Scientist: The target is a DUF1311 domain-containing protein from Sphingomonadaceae.

Target sequence: MIVLIIAAATAAANPVCDDRGGDLPSAECWSRAFRSADVELNAVWPKVRAAARDADKYFKPTPRRDKPSAENDLLKAQRTWLAWRDAECAARSDWAQGGSLQNVIVSQCAHDLTRARIDQLQQLFKDFTEP

Starting nanobody, numbered sequentially: QVQLQESGGGLVQPGGSLRLSCTASESSSYIARRGWYRQISGKERELVARIGITYGRTDYSDSVKGRFTITRDNTKNTVYLQMNSLKRGDTAVYYCNARVVEGWEISEIWGQGTQVTVSS

Here is the predicted structure of the unmutated complex.
Amino acid sequence: MIVLIIAAATAAANPVCDDRGGDLPSAECWSRAFRSADVELNAVWPKVRAAARDADKYFKPTPRRDKPSAENDLLKAQRTWLAWRDAECAARSDWAQGGSLQNVIVSQCAHDLTRARIDQLQQLFKDFTEP
Amino acid sequence: QVQLQESGGGLVQPGGSLRLSCTASESSSYIARRGWYRQISGKERELVARIGITYGRTDYSDSVKGRFTITRDNTKNTVYLQMNSLKRGDTAVYYCNARVVEGWEISEIWGQGTQVTVSS
């Protein structure tokens, strides 16, 4: 069951997850939060891609050697970002390796970076709707 | 919901000028671009001019290029269409338009229209 705790997330008052029950429940909470953010990312991605594709219809040919497209550049950026997120969160958690805290750090990192990427994609979506 | 209020239409002689204004109500919605379209009697609505709100990129129909200028004042949520060297063929109902983004949805919002009549 996916429970979205949006009403509590006027956000500054209630953290997404706390550590009152120790590392295992905290890691489980952050893992659920990450999976929810990942579901949202996957749901919005086709819309951003379509906006880029629609914007490509209005770009004039340039005297460049290549003919780059916004959709292709966006796809490359997203693939690179995904690989970066996973590597970054592994790196951030390594000081806690071998312990239950590592799972908390990895999951929180993945959640936080995925939320930030959704915000970046929202801005790109707006930008691609201008042409 | 964003609402658009047009003003500045009227009767003018050929060769004259008018300035149309279109003010958007305050809203948390993102406005990606604004524009002016016109409907000449018996024809479909056609683009006149549009402007991207963040980056200011403009686009004009060929029939008005060099005579009409679209500008924006983001502090007043207002776009203007300066129409110079008006011709009888410019007679139409002029509609302002906004492309609005809410979340991940795009919509087009229209004003009520203002009549511009070029007649001697």

All structures and outcomes here are predictions, with no binding measured.

The first round swaps Y30L in CDR1 and V101T in CDR3. Y30 touches the target's K126 and hydrogen-bonds to E130; V101 rests against its F125 and T129. Does the variant retain, exceed or fall short of the starting design's binding?

Colleague: It is predicted to fall short, so both swaps are dropped. T101 keeps F125 and hydrogen-bonds to T129, but L30 has no steady contact. Losing the tyrosine's reach and hydroxyl may be the cost, though the swaps aren't separated.

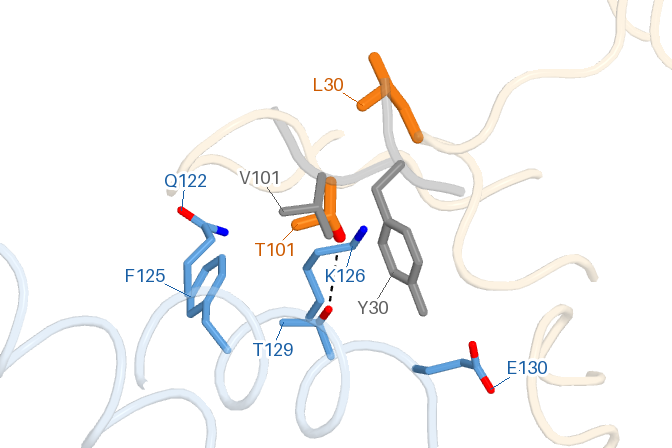
V101T and Y30L near target F125, K126, T129 and E130, with old side chains gray, new ones orange and target residues blue. Here and below, any dashes link polar atoms that lie close in one sampled model; a bond that most other predictions lack is treated as absent in the text.

Scientist: Next come A32G in CDR1 and T54R in CDR2. A32 lies against target T129 and E130, and T54 hydrogen-bonds to E130. Favourable or unfavourable?

Colleague: Favourable in the prediction, making this the best design so far. R54 keeps the backbone bond to E130 and forms a salt bridge with target D127. G32 only grazes T129, but the binder's R33 gains a backbone bond there. A positive charge beside acidic residues and a closer backbone fit could both help.

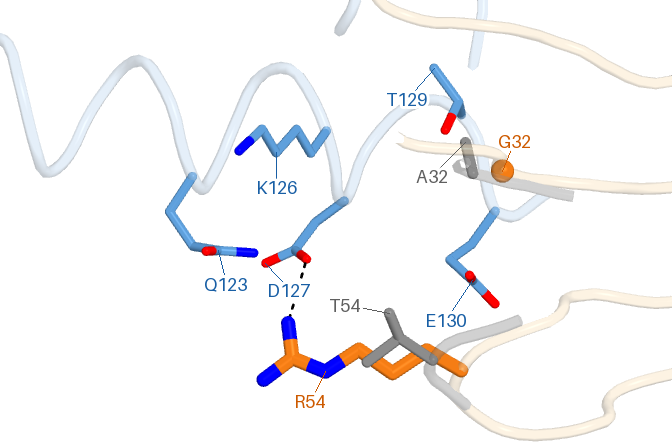
T54R and A32G near target D127, T129 and E130.

Scientist: R50 in CDR2 leans on target Y58. Would R50Y bind less well than the best design so far?

Colleague: Yes, far less well, by prediction. Y50 still meets Y58, but the binder's Y30 loses target K126, and R33 loses its T129 backbone bond and E130 packing. The rigid ring may displace CDR1.

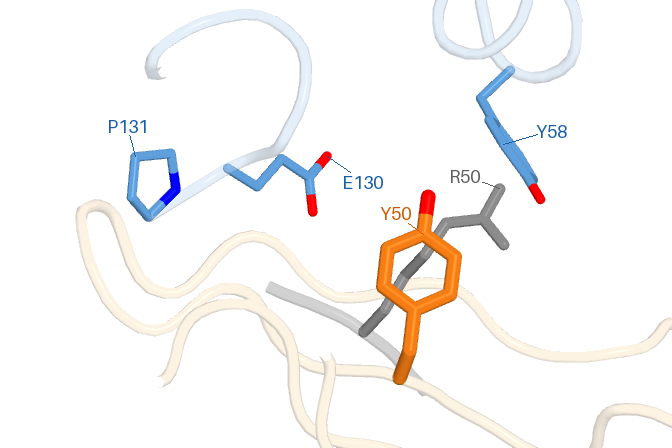
R50Y near target Y58, E130 and P131.

Scientist: How do R54F and I106V compare? R54 pairs with target D127, and I106 in CDR3 covers target F125 and T129.

Colleague: They probably underperform. V106 keeps both contacts, and F54 still holds E130, but the D127 salt bridge is gone. That lost charge pair is the likelier cause.

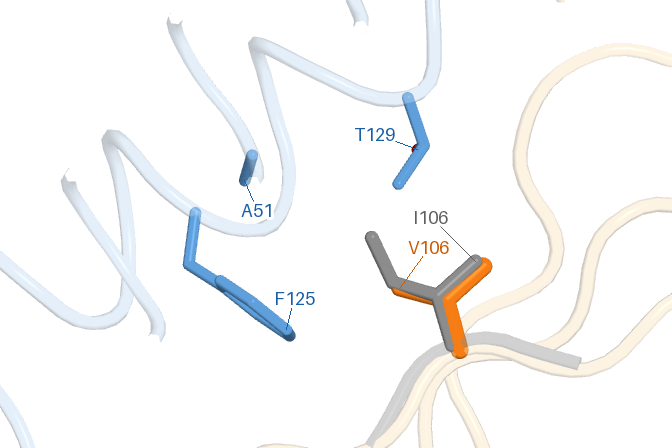
I106V near target A51, F125 and T129.

Scientist: G103 in CDR3 hydrogen-bonds through its backbone to target Q122. Does G103D retain the binding?

Colleague: It is predicted to fall far short. D103 loses that bond and finds no steady partner. The loop may need glycine's small size or backbone freedom.

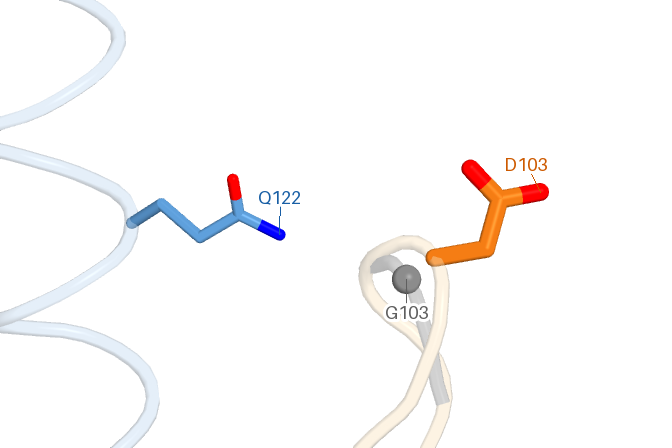
G103D near target Q122.

Scientist: I53 in CDR2 makes a backbone bond to target E130. Is I53V favourable?

Colleague: It looks neutral in the model, so I53 stays. Valine makes the same bond, which presumably doesn't need isoleucine's extra carbon.

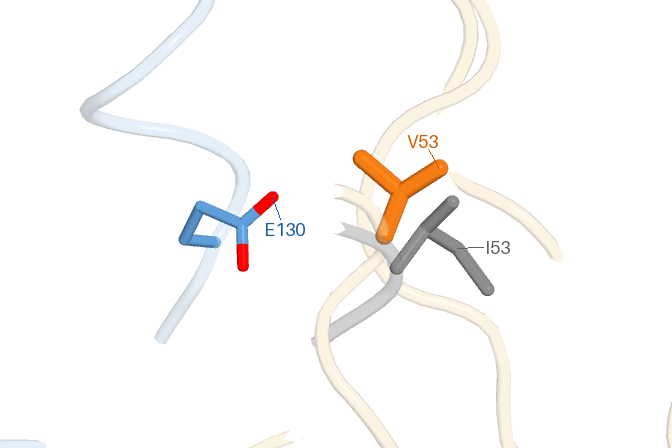
I53V near target E130.

Scientist: Take Y30L with R33T, both in CDR1. Y30 touches target K126, while R33 bonds to the backbone of target T129 and P131 and lies along E130. Would this bind less well?

Colleague: Yes, the prediction is much worse. L30 has no stable contact, and T33 only brushes T129 and P131. Both shorter side chains seem unable to reach the end of the target.

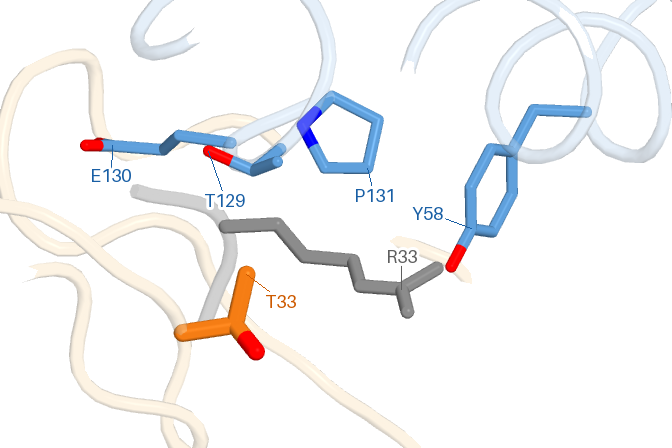
R33T near target T129, E130 and P131.

Scientist: W104 in CDR3 nestles among target V44, V48, L121, Q122 and F125. How does W104H compare?

Colleague: It probably underperforms by a wide margin, and the model can't place the binder with confidence. Histidine is smaller and more polar, so it likely fails to fill this mostly hydrophobic patch between helices.

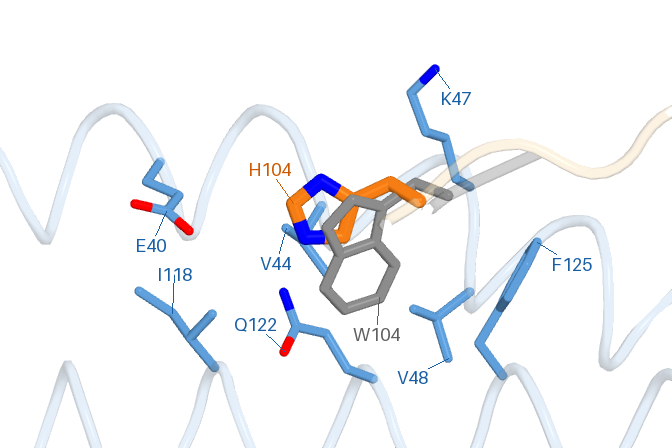
W104H near target V44, V48, Q122 and F125.

Scientist: Now G103Y and I106Y, replacing the glycine bonded to target Q122 and the isoleucine on F125 and T129. Is binding retained, exceeded or reduced?

Colleague: Reduced, in the prediction. Both keep those contacts, while Y103 reaches target M1 and Y106 hydrogen-bonds to target D54. However, the binder's R33 loses its T129 backbone bond. The added bulk may shift the fit enough to outweigh the gains.

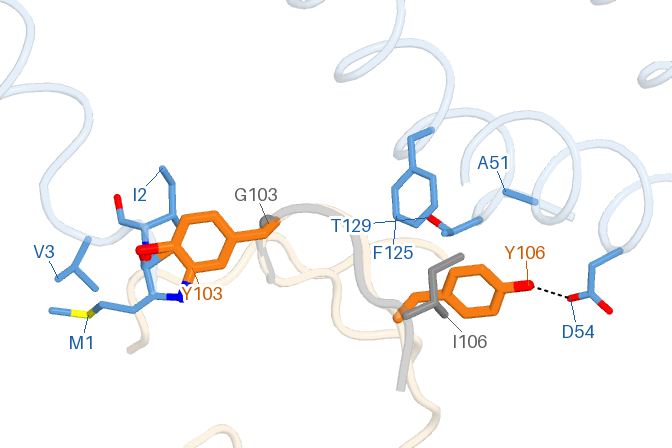
I106Y and G103Y near target M1, D54, F125 and T129.

Scientist: R50 rests on target Y58, and E105 in CDR3 forms a salt bridge with target K47. Are R50E and E105T favourable?

Colleague: They are computed to be strongly unfavourable. E50 loses Y58, and T105 gives up the salt bridge, merely skimming target F125. CDR1 also loosens, as with R50Y, which suggests R50 helps position it. Either swap could be responsible.

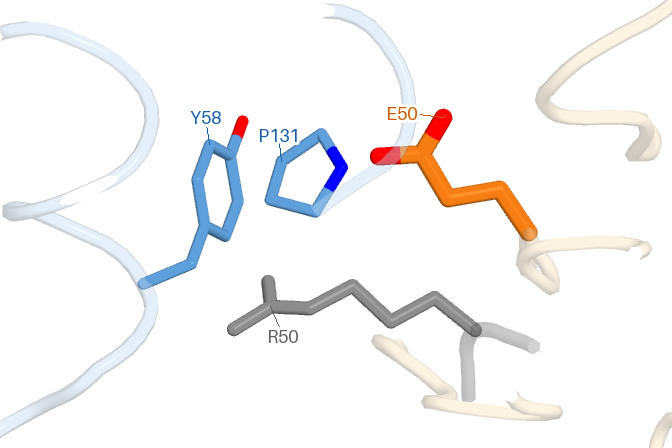
R50E near target Y58 and P131.

Scientist: Y55 in CDR2 now only grazes target E130, and G103 bonds to Q122. Would Y55N with G103P bind less well?

Colleague: Yes, far less well in the model. N55 gains a backbone bond to E130, but P103 loses the one to Q122. Proline restricts the backbone and has no amide hydrogen to donate, making it the likelier culprit.

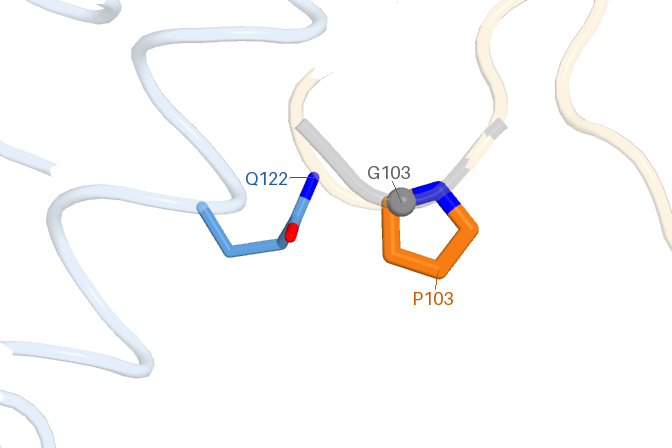
G103P near target Q122.

Scientist: How do R33A and D59Y fare? R33 holds target T129, E130 and P131; the binder's D59, in CDR2, hardly meets target K60.

Colleague: They probably underperform. Y59 gains target Y58, and the binder's R99 and V101 add contacts with T129, but A33 keeps almost nothing. Those gains apparently can't replace the long arginine.

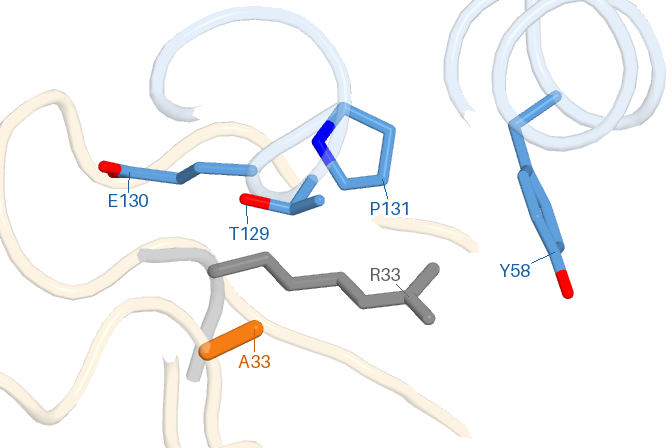
R33A near target T129, E130 and P131.

Scientist: G32 brushes target T129, and G103 bonds to Q122. Does G32L with G103E match the best design so far?

Colleague: It is predicted to fall far short, with no reliable placement on the target. Either larger side chain might crowd a close approach, but there are no dependable contacts to judge by.

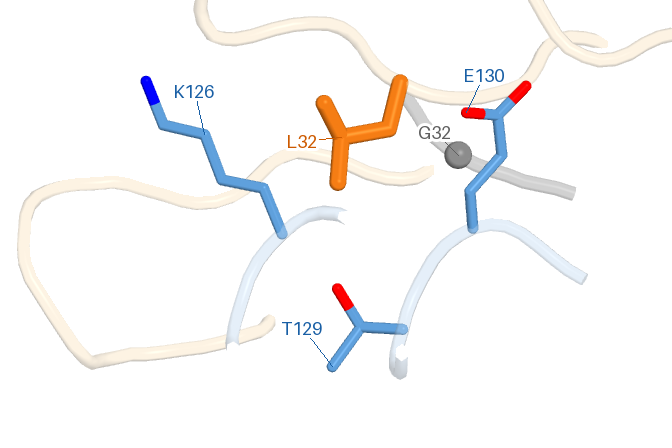
G32L near target K126, T129 and E130.

Scientist: R34 in CDR1 has no steady target contact. R99 in CDR3 forms a salt bridge with target D54 and touches T129. Are R34M and R99K favourable?

Colleague: Favourable by prediction, and both carry forward in the best design so far. K99 keeps both interactions, M34 stays off the target, and the binder's Y55 gains a backbone bond to target E130. Lysine preserves the needed charge, but the contacts don't clearly explain the improvement.

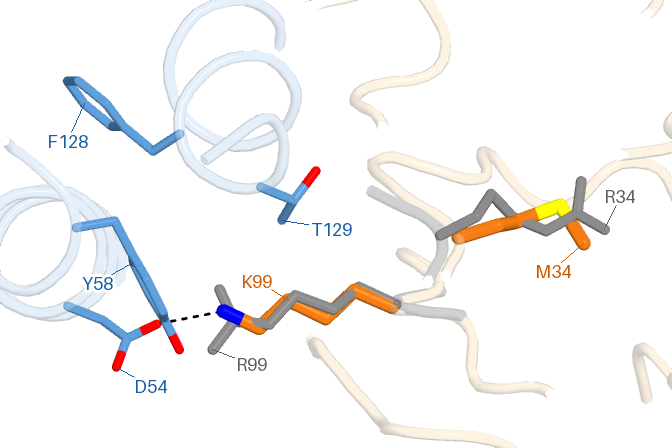
R99K and R34M near target D54, Y58 and T129.

Scientist: R57 in CDR2 skims target Y58 and F59, while E102 in CDR3 has no lasting contact. Would R57V with E102K bind less well?

Colleague: Yes, the model expects so. Neither new residue engages the target. Elsewhere, the binder's Y55 gains target D127 and W104 bonds to Q122, while Y30 loses K126. These mixed changes leave the cause unclear.

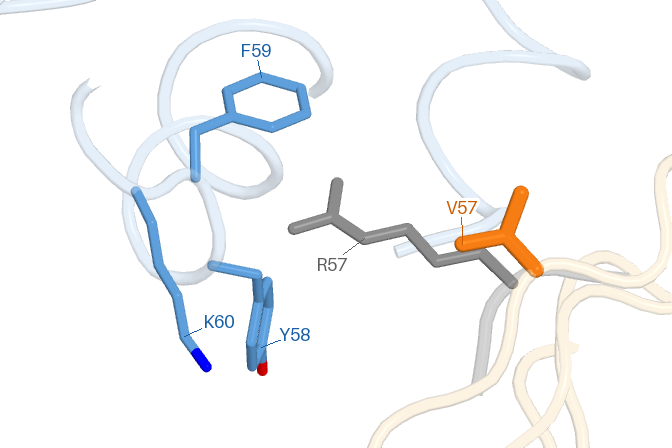
R57V near target Y58, F59 and K60.

Scientist: How do R57K and I106V compare, given R57's faint contacts and I106's place on target F125 and T129?

Colleague: They probably match the best design so far, and neither is kept. K57 just brushes target E130, and V106 preserves both contacts. Valine seems sufficient here, which supports suspecting R54F for the earlier loss.

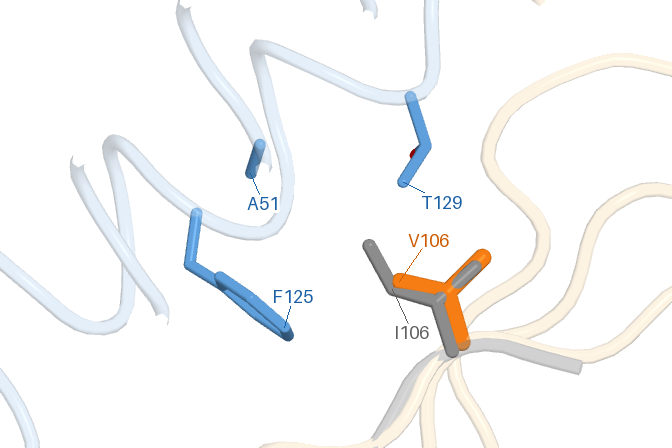
I106V near target A51, F125 and T129.

Scientist: I53 now makes only faint contact with target E130. Does I53S retain, exceed or fall short of the current binding?

Colleague: It is predicted to exceed it and becomes the best design so far. S53 restores the backbone bond to E130. The binder's R54 gains target Q123, and K99 takes over from R33 in bonding to the backbone of P131. Since valine was neutral, a small polar residue may let the loop settle better than a branched hydrophobic one.

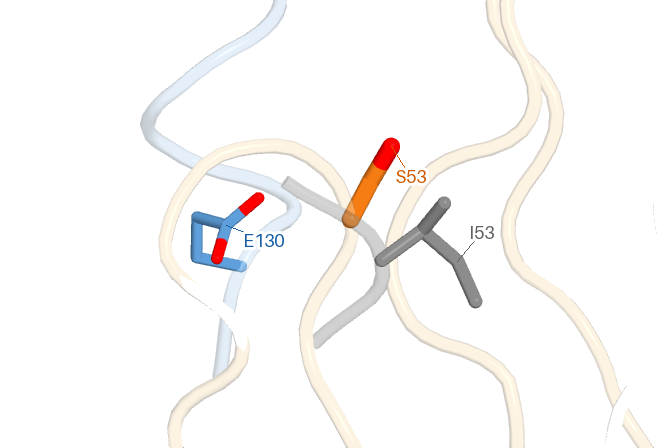
I53S near target E130.

Scientist: G52 in CDR2 lies just within reach of target E130. Is G52I favourable?

Colleague: Strongly unfavourable, as modelled. I52 presses against E130, and the binder's Y30 and S53 gain bonds to it, but Y55 loses E130 and R50 loses target Y58. The bulk probably pushes its neighbours out of place.

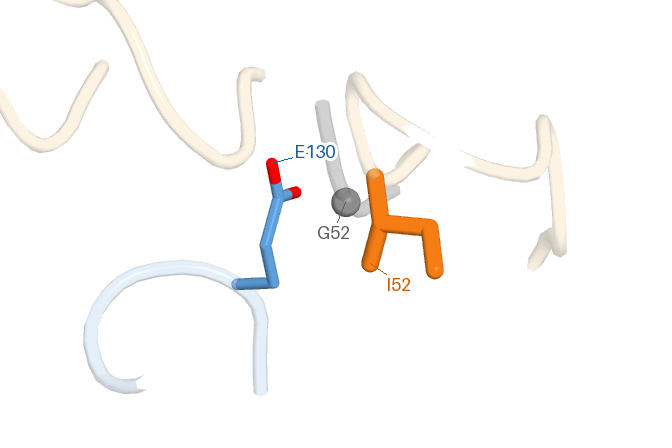
G52I near target E130.

Scientist: Which design is best overall?

Colleague: The one carrying A32G, R34M, I53S, T54R and R99K. It is predicted to bind far better than the start, with a confidently modelled interface.

Final sequence: QVQLQESGGGLVQPGGSLRLSCTASESSSYIGRMGWYRQISGKERELVARIGSRYGRTDYSDSVKGRFTITRDNTKNTVYLQMNSLKRGDTAVYYCNAKVVEGWEISEIWGQGTQVTVSS

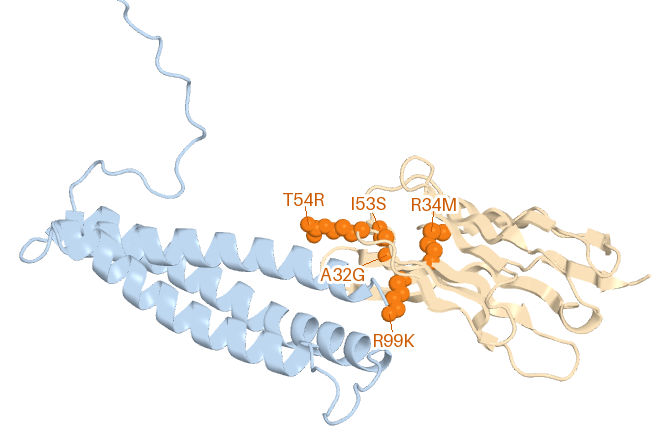
The final complex, with the target pale blue, the binder pale orange and side chains that differ from the start as orange spheres.

Scientist: What does this target want from a binder?

Colleague: The predictions favor a large hydrophobic anchor, W104, against target V44, V48, L121 and F125, with modest hydrophobic residues at binder positions 101 and 106 covering F125. Around it they favor complementary charges: the binder's R54 for target D127, K99 for target D54, and E105 for target K47.

At the target's end, they favor the binder's Y30 on K126, a long R33 along T129 to P131, and CDR2 backbone bonds to E130, with serine at 53 and the binder's R50 resting on target Y58.

They favor keeping glycine at binder positions 52 and 103, and perhaps 32, although several of these preferences rest on paired swaps. The changes to avoid are shrinking W104 or R33, replacing R50, removing salt bridges and crowding those glycine sites, even when the added bulk brings new contacts.